# Swapping residues in a minibinder against a Frankia PemK/MazF family toxin

Target, a type II toxin-antitoxin system PemK/MazF family toxin from Frankia sp. CiP3: MTPGEVLLVDLEPVTGNEQGGLRPAVVISNTGYDQLVAGRLLVVCPITSRDRELAHHVPVTRAPTHRLNRPSWVMCEQPRTISSRRVNRSLGTLTPADVDRVATVVHRLLHRG

Starting binder, 84 residues: SKKAIRTIRKLAINLIVALVDGDKKNAKKAYKKLLSFLKKNGFSSKIIKLLKKFFKKSMKQLGGWDDDQDDFYKKLMKLAKKEQ

Predicted structure:
Amino acid sequence: MTPGEVLLVDLEPVTGNEQGGLRPAVVISNTGYDQLVAGRLLVVCPITSRDRELAHHVPVTRAPTHRLNRPSWVMCEQPRTISSRRVNRSLGTLTPADVDRVATVVHRLLHRG
Amino acid sequence: SKKAIRTIRKLAINLIVALVDGDKKNAKKAYKKLLSFLKKNGFSSKIIKLLKKFFKKSMKQLGGWDDDQDDFYKKLMKLAKKEQ
């Protein structure tokens, strides 16, 4: 898994009786991270189709490289480590510009945090 | 049973994936499999109505993902667990 890859994932808390939400998320963890964890873990940000007018929600640019064909936003305030077993399908890859923008917002939130 | 819940989850994800892909043929196939499984395993008319309503609406707007698919998935799984 590489940064910018959009995956359909189950993002709710793990196991037992709790049901998780099923939504797209963008990979923000890099190849070094992927190698370190032998592909077992990813760090992702969930994607919403609801415009909440928040500065830390990065709009997704439509492109032929991914299947987010409806207005979408990356929720950069919610980075989450997930098991790769939660991945159900690749929906393609965000543009490099959007990946850079997501990374920048996530770093600002964690740096100032 | 936990096995029935895992099966419903898999069938629902297959349906949602087909809808996101805009694949009408596979969406119908996935819908029929989920519907048949729910009926065969004695799930209520409430959960069956939820599925039928979601599918009817989704077939009007094939392709792409939105939060309605997440909302459906959450409601379906909550009801299925409650009815077990």

The site on the target combines strands and loops. It has a nonpolar patch (L8, L22, P24, L91), several arginines (R23, R50, R67, R70, R89) and the acidic D10 and E12. The binder meets it with helix 1, helix 4 and the loop leading into helix 4.

All structures here are computed, and every verdict on binding comes from a prediction rather than a measurement. Each variant is built on the reference, meaning the best design so far, and compared with it. Swaps always refer to binder residues.

## D66L

D66, in the loop, lies against the target's R70 and forms a salt bridge with it. Leucine here is expected to hurt. It still touches R70 but cannot pair with its charge, which probably explains the loss.

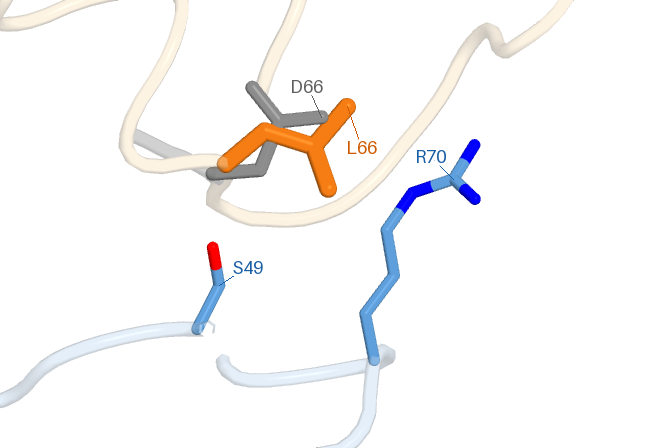
D66L near target S49 and R70, with the old side chain gray, the new one orange and target residues blue. In every panel, a dashed line is a polar contact in that particular model; some don't hold up in repeat predictions, and the text doesn't count them.

## D66N/K81I

This variant replaces the same aspartate with its amide and changes K81, a helix 4 residue that only grazes target N17 and Q19. The modelled interface deteriorates. N66 keeps contact with target R70 without the salt bridge, and I81 makes no lasting contact. The missing charge pair is a plausible cause, though K81I may contribute.

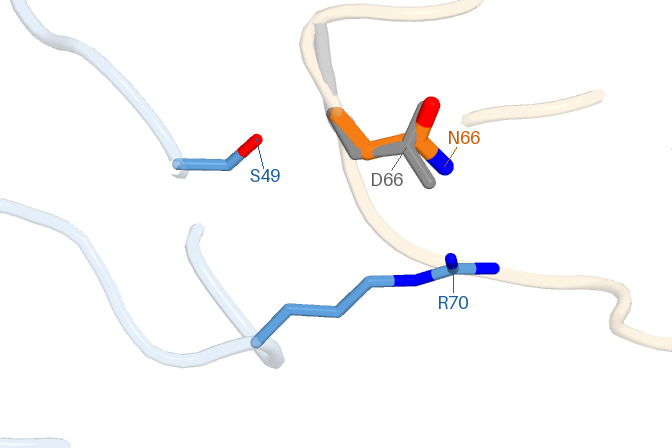
D66N beside target S49 and R70.

## Q61K

The loop residue Q61 hydrogen-bonds to target R70 through its backbone. With lysine, the prediction is essentially unchanged. The backbone bond survives, and new packing against R70 may offset the closeness of like charges. The starting design remains the reference.

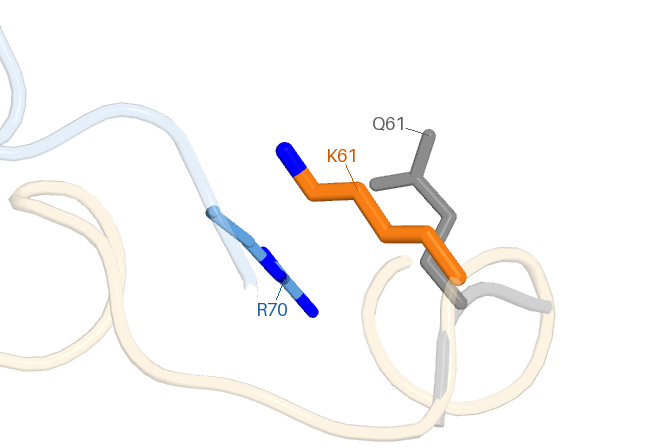
Q61K next to target R70.

## V20I/D66N/M77I

V20 in helix 1 brushes target R67 and L91, D66 pairs with target R70, and M77 in helix 4 has no regular partner. The predicted effect is neutral, so the swaps are not kept. I20 reaches target L8, I77 stays out of the interface, and the salt bridge at 66 is gone again. Extra nonpolar contact may compensate, so that bridge looks useful but dispensable.

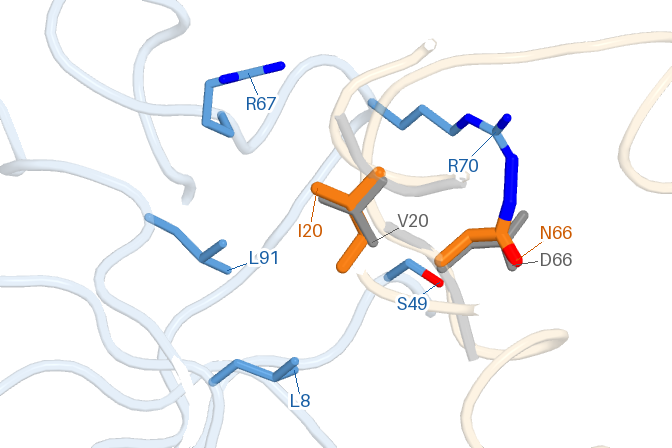
D66N and V20I with target L8, S49, R67, R70 and L91.

## D70S/K74R

Both positions are in helix 4. D70 rests on target G21 and L22, hydrogen-bonds to the L22 backbone and pairs with R23. K74 touches target G21, close to the like charge of R23.

The result is a predicted gain, and this variant becomes the reference. S70 hydrogen-bonds to target R23, R74 forms a salt bridge with target E12, and the binder's W65 picks up a bond to the L22 backbone. Arginine's reach may let a poorly placed charge find a partner, although neither swap is tested alone.

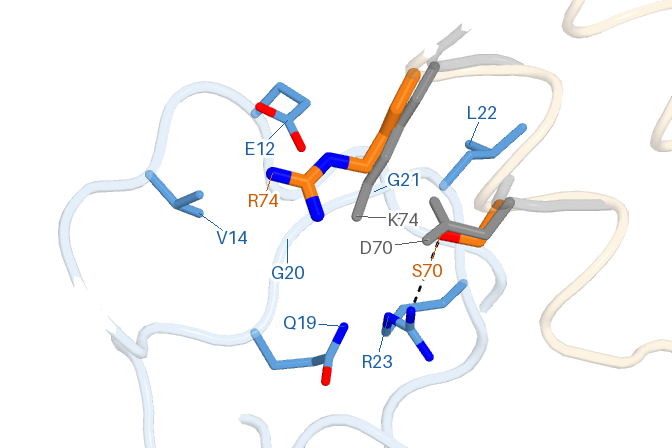
D70S and K74R among target E12, G21, L22, R23 and their neighbors.

## I16V/D66T/Y73F

I16 in helix 1 and Y73 in helix 4 both sit on target L22, and Y73 also hydrogen-bonds to target D10. D66 still pairs with target R70. This variant is expected to be a weaker binder. V16 and F73 stay on L22, but the D10 hydrogen bond and the R70 salt bridge disappear. Those polar losses could be responsible, but the blame cannot be divided.

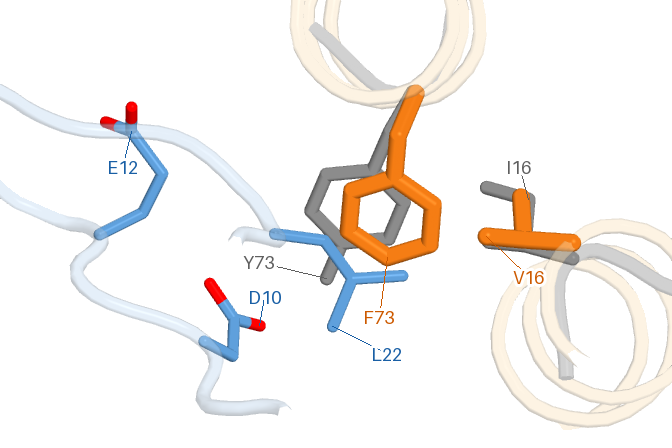
Y73F and I16V near target D10, E12 and L22.

## V17I/G63H/S70F

V17 in helix 1 leans on target R89, G63 in the loop makes a backbone bond to target R70, and S70 bonds to target R23. The predicted loss is large.

I17 adds contact with target L8, and F70 presses against L8, L22, R23 and P24. Meanwhile the binder's W65 shifts, and positions 61 and 63 lose their backbone bonds to target R70. A bulky ring at 70, a side chain at 63, or both may be displacing the loop.

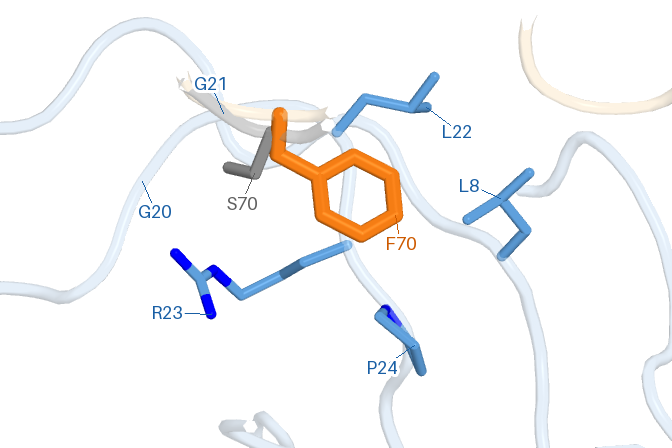
S70F facing target L8, G20, G21, L22, R23 and P24.

## V17I

Now the valine against target R89 is changed by itself. The modelled interface improves, and V17I joins the reference. I17 has the same partner, so the contacts offer no clear explanation, though the extra carbon may fill space better. This points to G63H or S70F as the trouble in the previous variant.

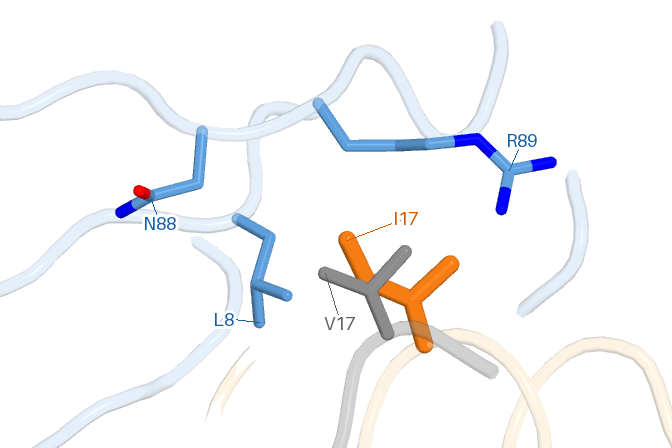
V17I near target L8, N88 and R89.

## K81R

K81 has no persistent target contact in the reference. Arginine makes no appreciable predicted difference and is not kept. It finds no partner either, as suits a position outside the interface.

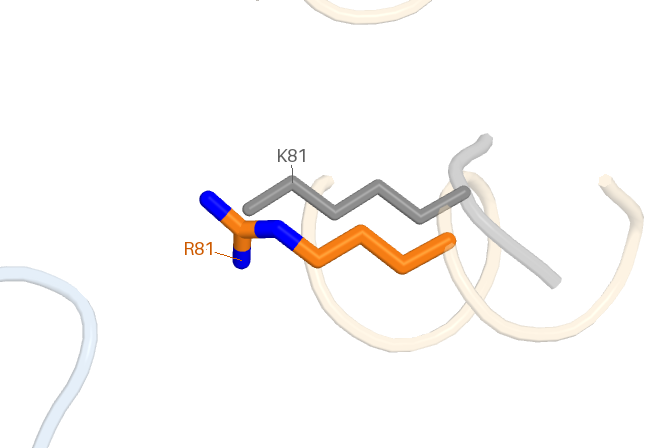
K81R, with no target residue close enough to draw.

## D21N/D67T

D21 in helix 1 forms salt bridges with target R67 and R89. D67 in helix 4 pairs with target R23 and R50 and hydrogen-bonds to T48 and S49. Replacing both is expected to hurt badly.

N21 now only skims target R67, and T67 hardly reaches target R23. Neutral side chains cannot balance these arginines, so the binder probably loses anchors on both helices. Their separate shares are unknown.

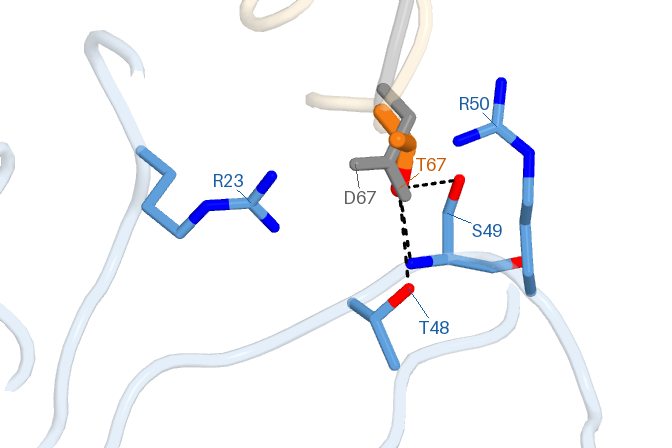
D67T beside target R23, T48, S49 and R50.

## Q61K on the updated reference

Q61 now packs against target R70 as well as bonding to it through the backbone. Once more the predicted effect is negligible, and glutamine stays. K61 preserves both interactions despite its charge, suggesting that the backbone matters more here than the side chain.

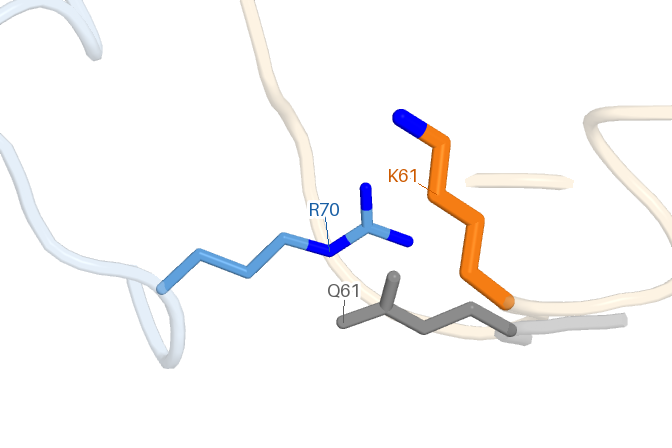
Q61K alongside target R70.

## I16V

I16, which rests on target L22, is shortened on its own. The modelled interface holds steady, and the reference is unchanged. Valine still reaches L22, so this swap is unlikely to explain the earlier loss with I16V/D66T/Y73F.

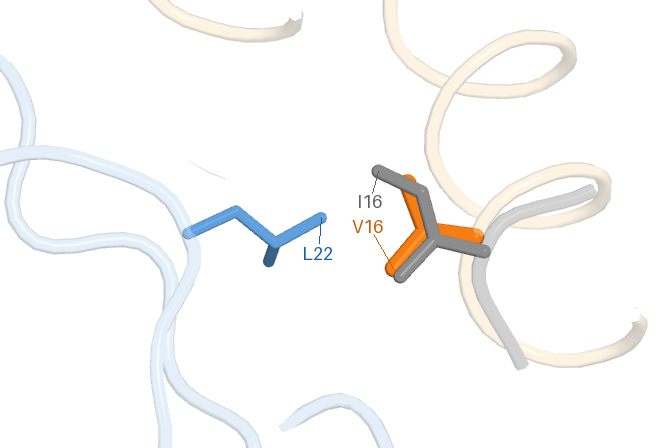
I16V against target L22.

## W65K/Q69R/R74Q

W65 in the loop covers target R23, P24 and I47 through S49, and bonds to the L22 backbone. Q69 in helix 4 scarcely meets target R70, while R74 pairs with target E12. The predicted effect is negative.

K65 leaves the tryptophan's site for target R70, R69 has no steady partner, and Q74 holds target E12 by a hydrogen bond instead of a salt bridge. Losing the ring and the charge pair may both matter, as may adding positive charge near target arginines.

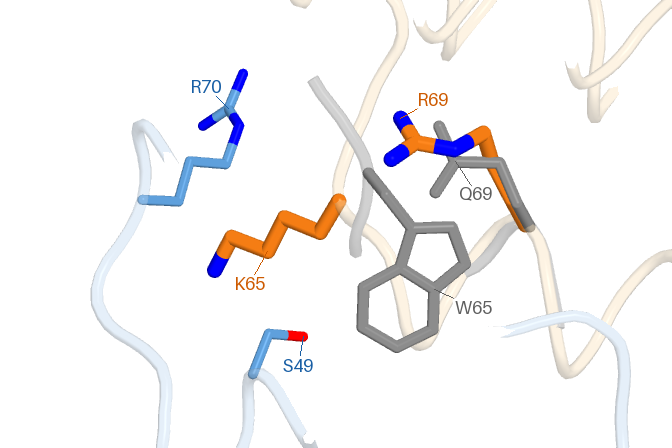
W65K and Q69R near target S49 and R70, with the old binder laid onto the new pose.

## G63Q/G64Y/Q69D

G63 bonds to target R70 through its backbone, while G64 and Q69 touch that region only lightly. These swaps bring a predicted loss. Y64 packs against R70, but the backbone bond from Q63 goes to target N69, Q61 loses its bond to R70, and D69 finds no partner. The glycines may allow a loop shape that larger residues disfavor.

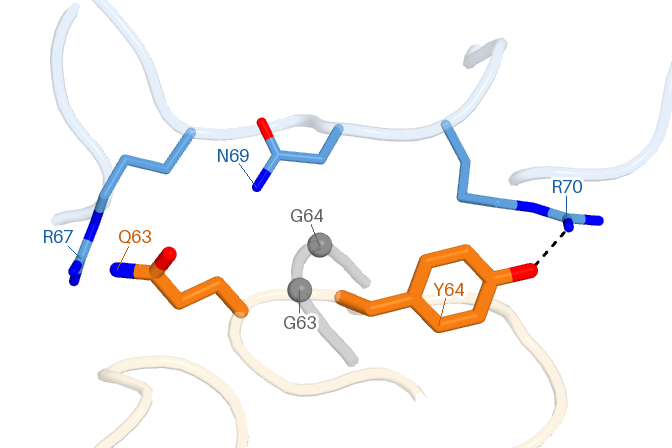
G64Y and G63Q beside target R67, N69 and R70.

## I17M/L62F/G63P

I17 sits on target R89, L62 in the loop is at the edge of target R70, and G63 supplies its backbone bond to R70. The modelled interface deteriorates sharply.

M17 extends to target L91, but the binder's D21 loses its salt bridge with R89. F62 remains peripheral, and the backbone bonds from 61 and 63 both vanish. Proline restricts the backbone and lacks an amide hydrogen, making it a likely contributor, though it is not isolated.

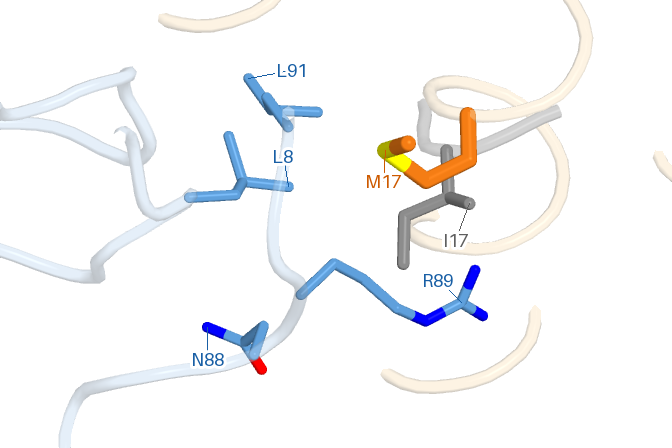
I17M among target L8, N88, R89 and L91.

## R9K/D21L/D66E

All of these residues form salt bridges: R9 in helix 1 with target D10, D21 with target R67 and R89, and D66 with target R70. This variant is expected to be a much weaker binder. It cannot be placed reliably on the target, so its contacts are unknown. D21L is the natural suspect because it alone removes a charge, but the changed geometry at 9 and 66 could also matter.

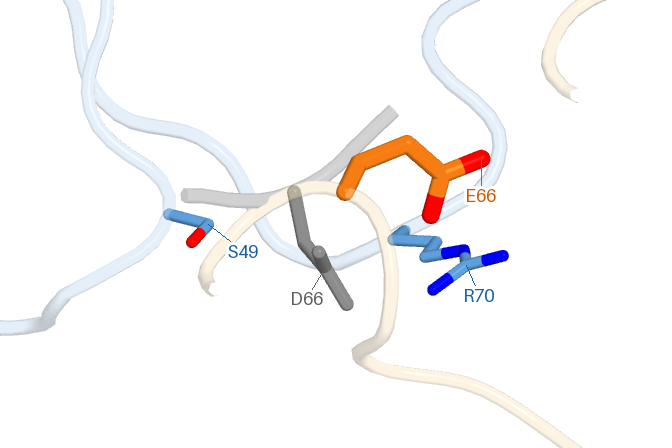
D66E near target S49 and R70, with the variant laid onto the earlier design's pose.

## K2R/W65F/Y73F

K2 in helix 1 makes no regular target contact. W65 spans target R23, P24 and I47 through S49 and bonds to the L22 backbone, while Y73 touches target L22 and bonds to D10. Together the swaps are expected to help, and they enter the reference.

R2 stays clear of the target, F65 sits on R23 and P24, and F73 stays on L22. Both rings give up their hydrogen bonds, but in helix 1, R9, I17 and V20 gain packing against target D10, L8 and L91, respectively. Smaller rings may let that helix settle closer, though no single swap can be credited. Y73F evidently can be tolerated, which makes D66T the likelier problem in I16V/D66T/Y73F.

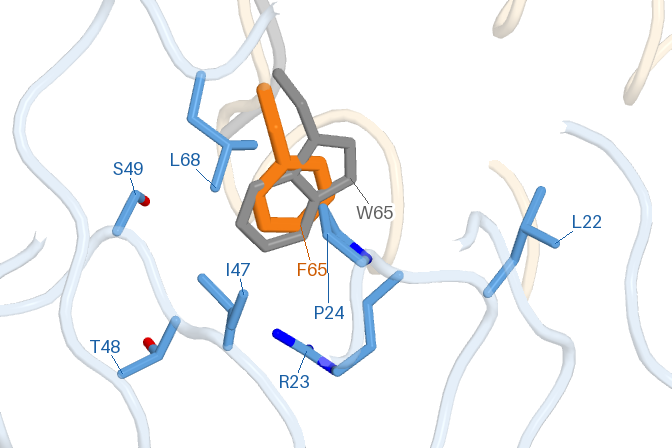
W65F with target L22, R23, P24, I47, T48, S49 and L68.

## I13F

I13 in helix 1 touches target N88. With phenylalanine, the variant is expected to be a weaker binder. The ring keeps N88 and adds L8 and L22, so the contacts alone do not explain the loss. It may crowd a patch that neighboring side chains already cover.

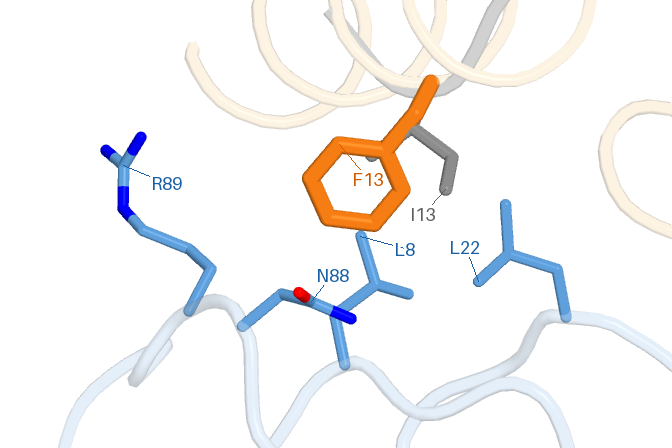
I13F near target L8, L22, N88 and R89.

## The resulting design and what the target wants

The best design carries K2R/V17I/W65F/D70S/Y73F/K74R. Its modelled interface is confident, and its predicted gain over the start is large.

Final binder: SRKAIRTIRKLAINLIIALVDGDKKNAKKAYKKLLSFLKKNGFSSKIIKLLKKFFKKSMKQLGGFDDDQSDFFRKLMKLAKKEQ

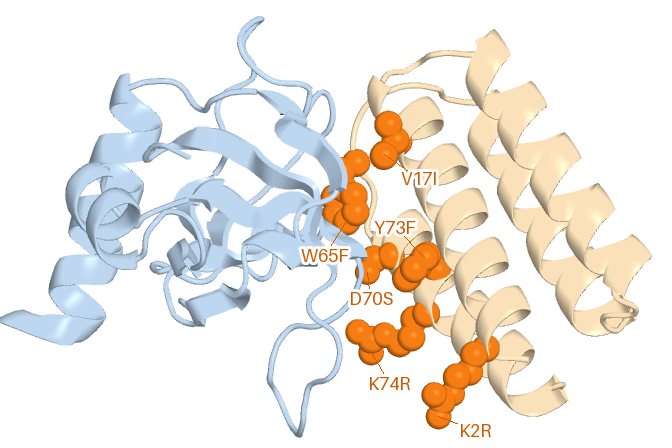
The whole final complex, with the target pale blue, the binder pale orange and side chains that differ from the start as orange spheres.

The predictions favor acidic residues facing the target's arginines. Keep binder D21 against R67 and R89, and binder D67 against R23, R50 and the T48–S49 segment, with D71 also pairing with R50. Aspartate is preferred at 66, opposite target R70, although one combination tolerates asparagine. The target's acids are met by arginines, with binder R9 at D10 and R74 at E12.

For packing, the models favor isoleucine at 13 and 17, isoleucine or valine at 16, and phenylalanine at 65 and 73. Together these cover target L8, L22, R23, P24, N88 and R89. Serine suits 70, where it hydrogen-bonds to target L22 and R23. Glycine is the safest choice at 63 and 64, since every variant replacing G63 is a predicted loss and breaks the loop's backbone bonds to target R70.

Avoid neutralizing the acidic anchors, putting lysine at 65, or adding large rings at 13 and 70, bearing in mind that most of these warnings come from combined swaps. Against this target, touching more residues does not by itself improve predicted binding.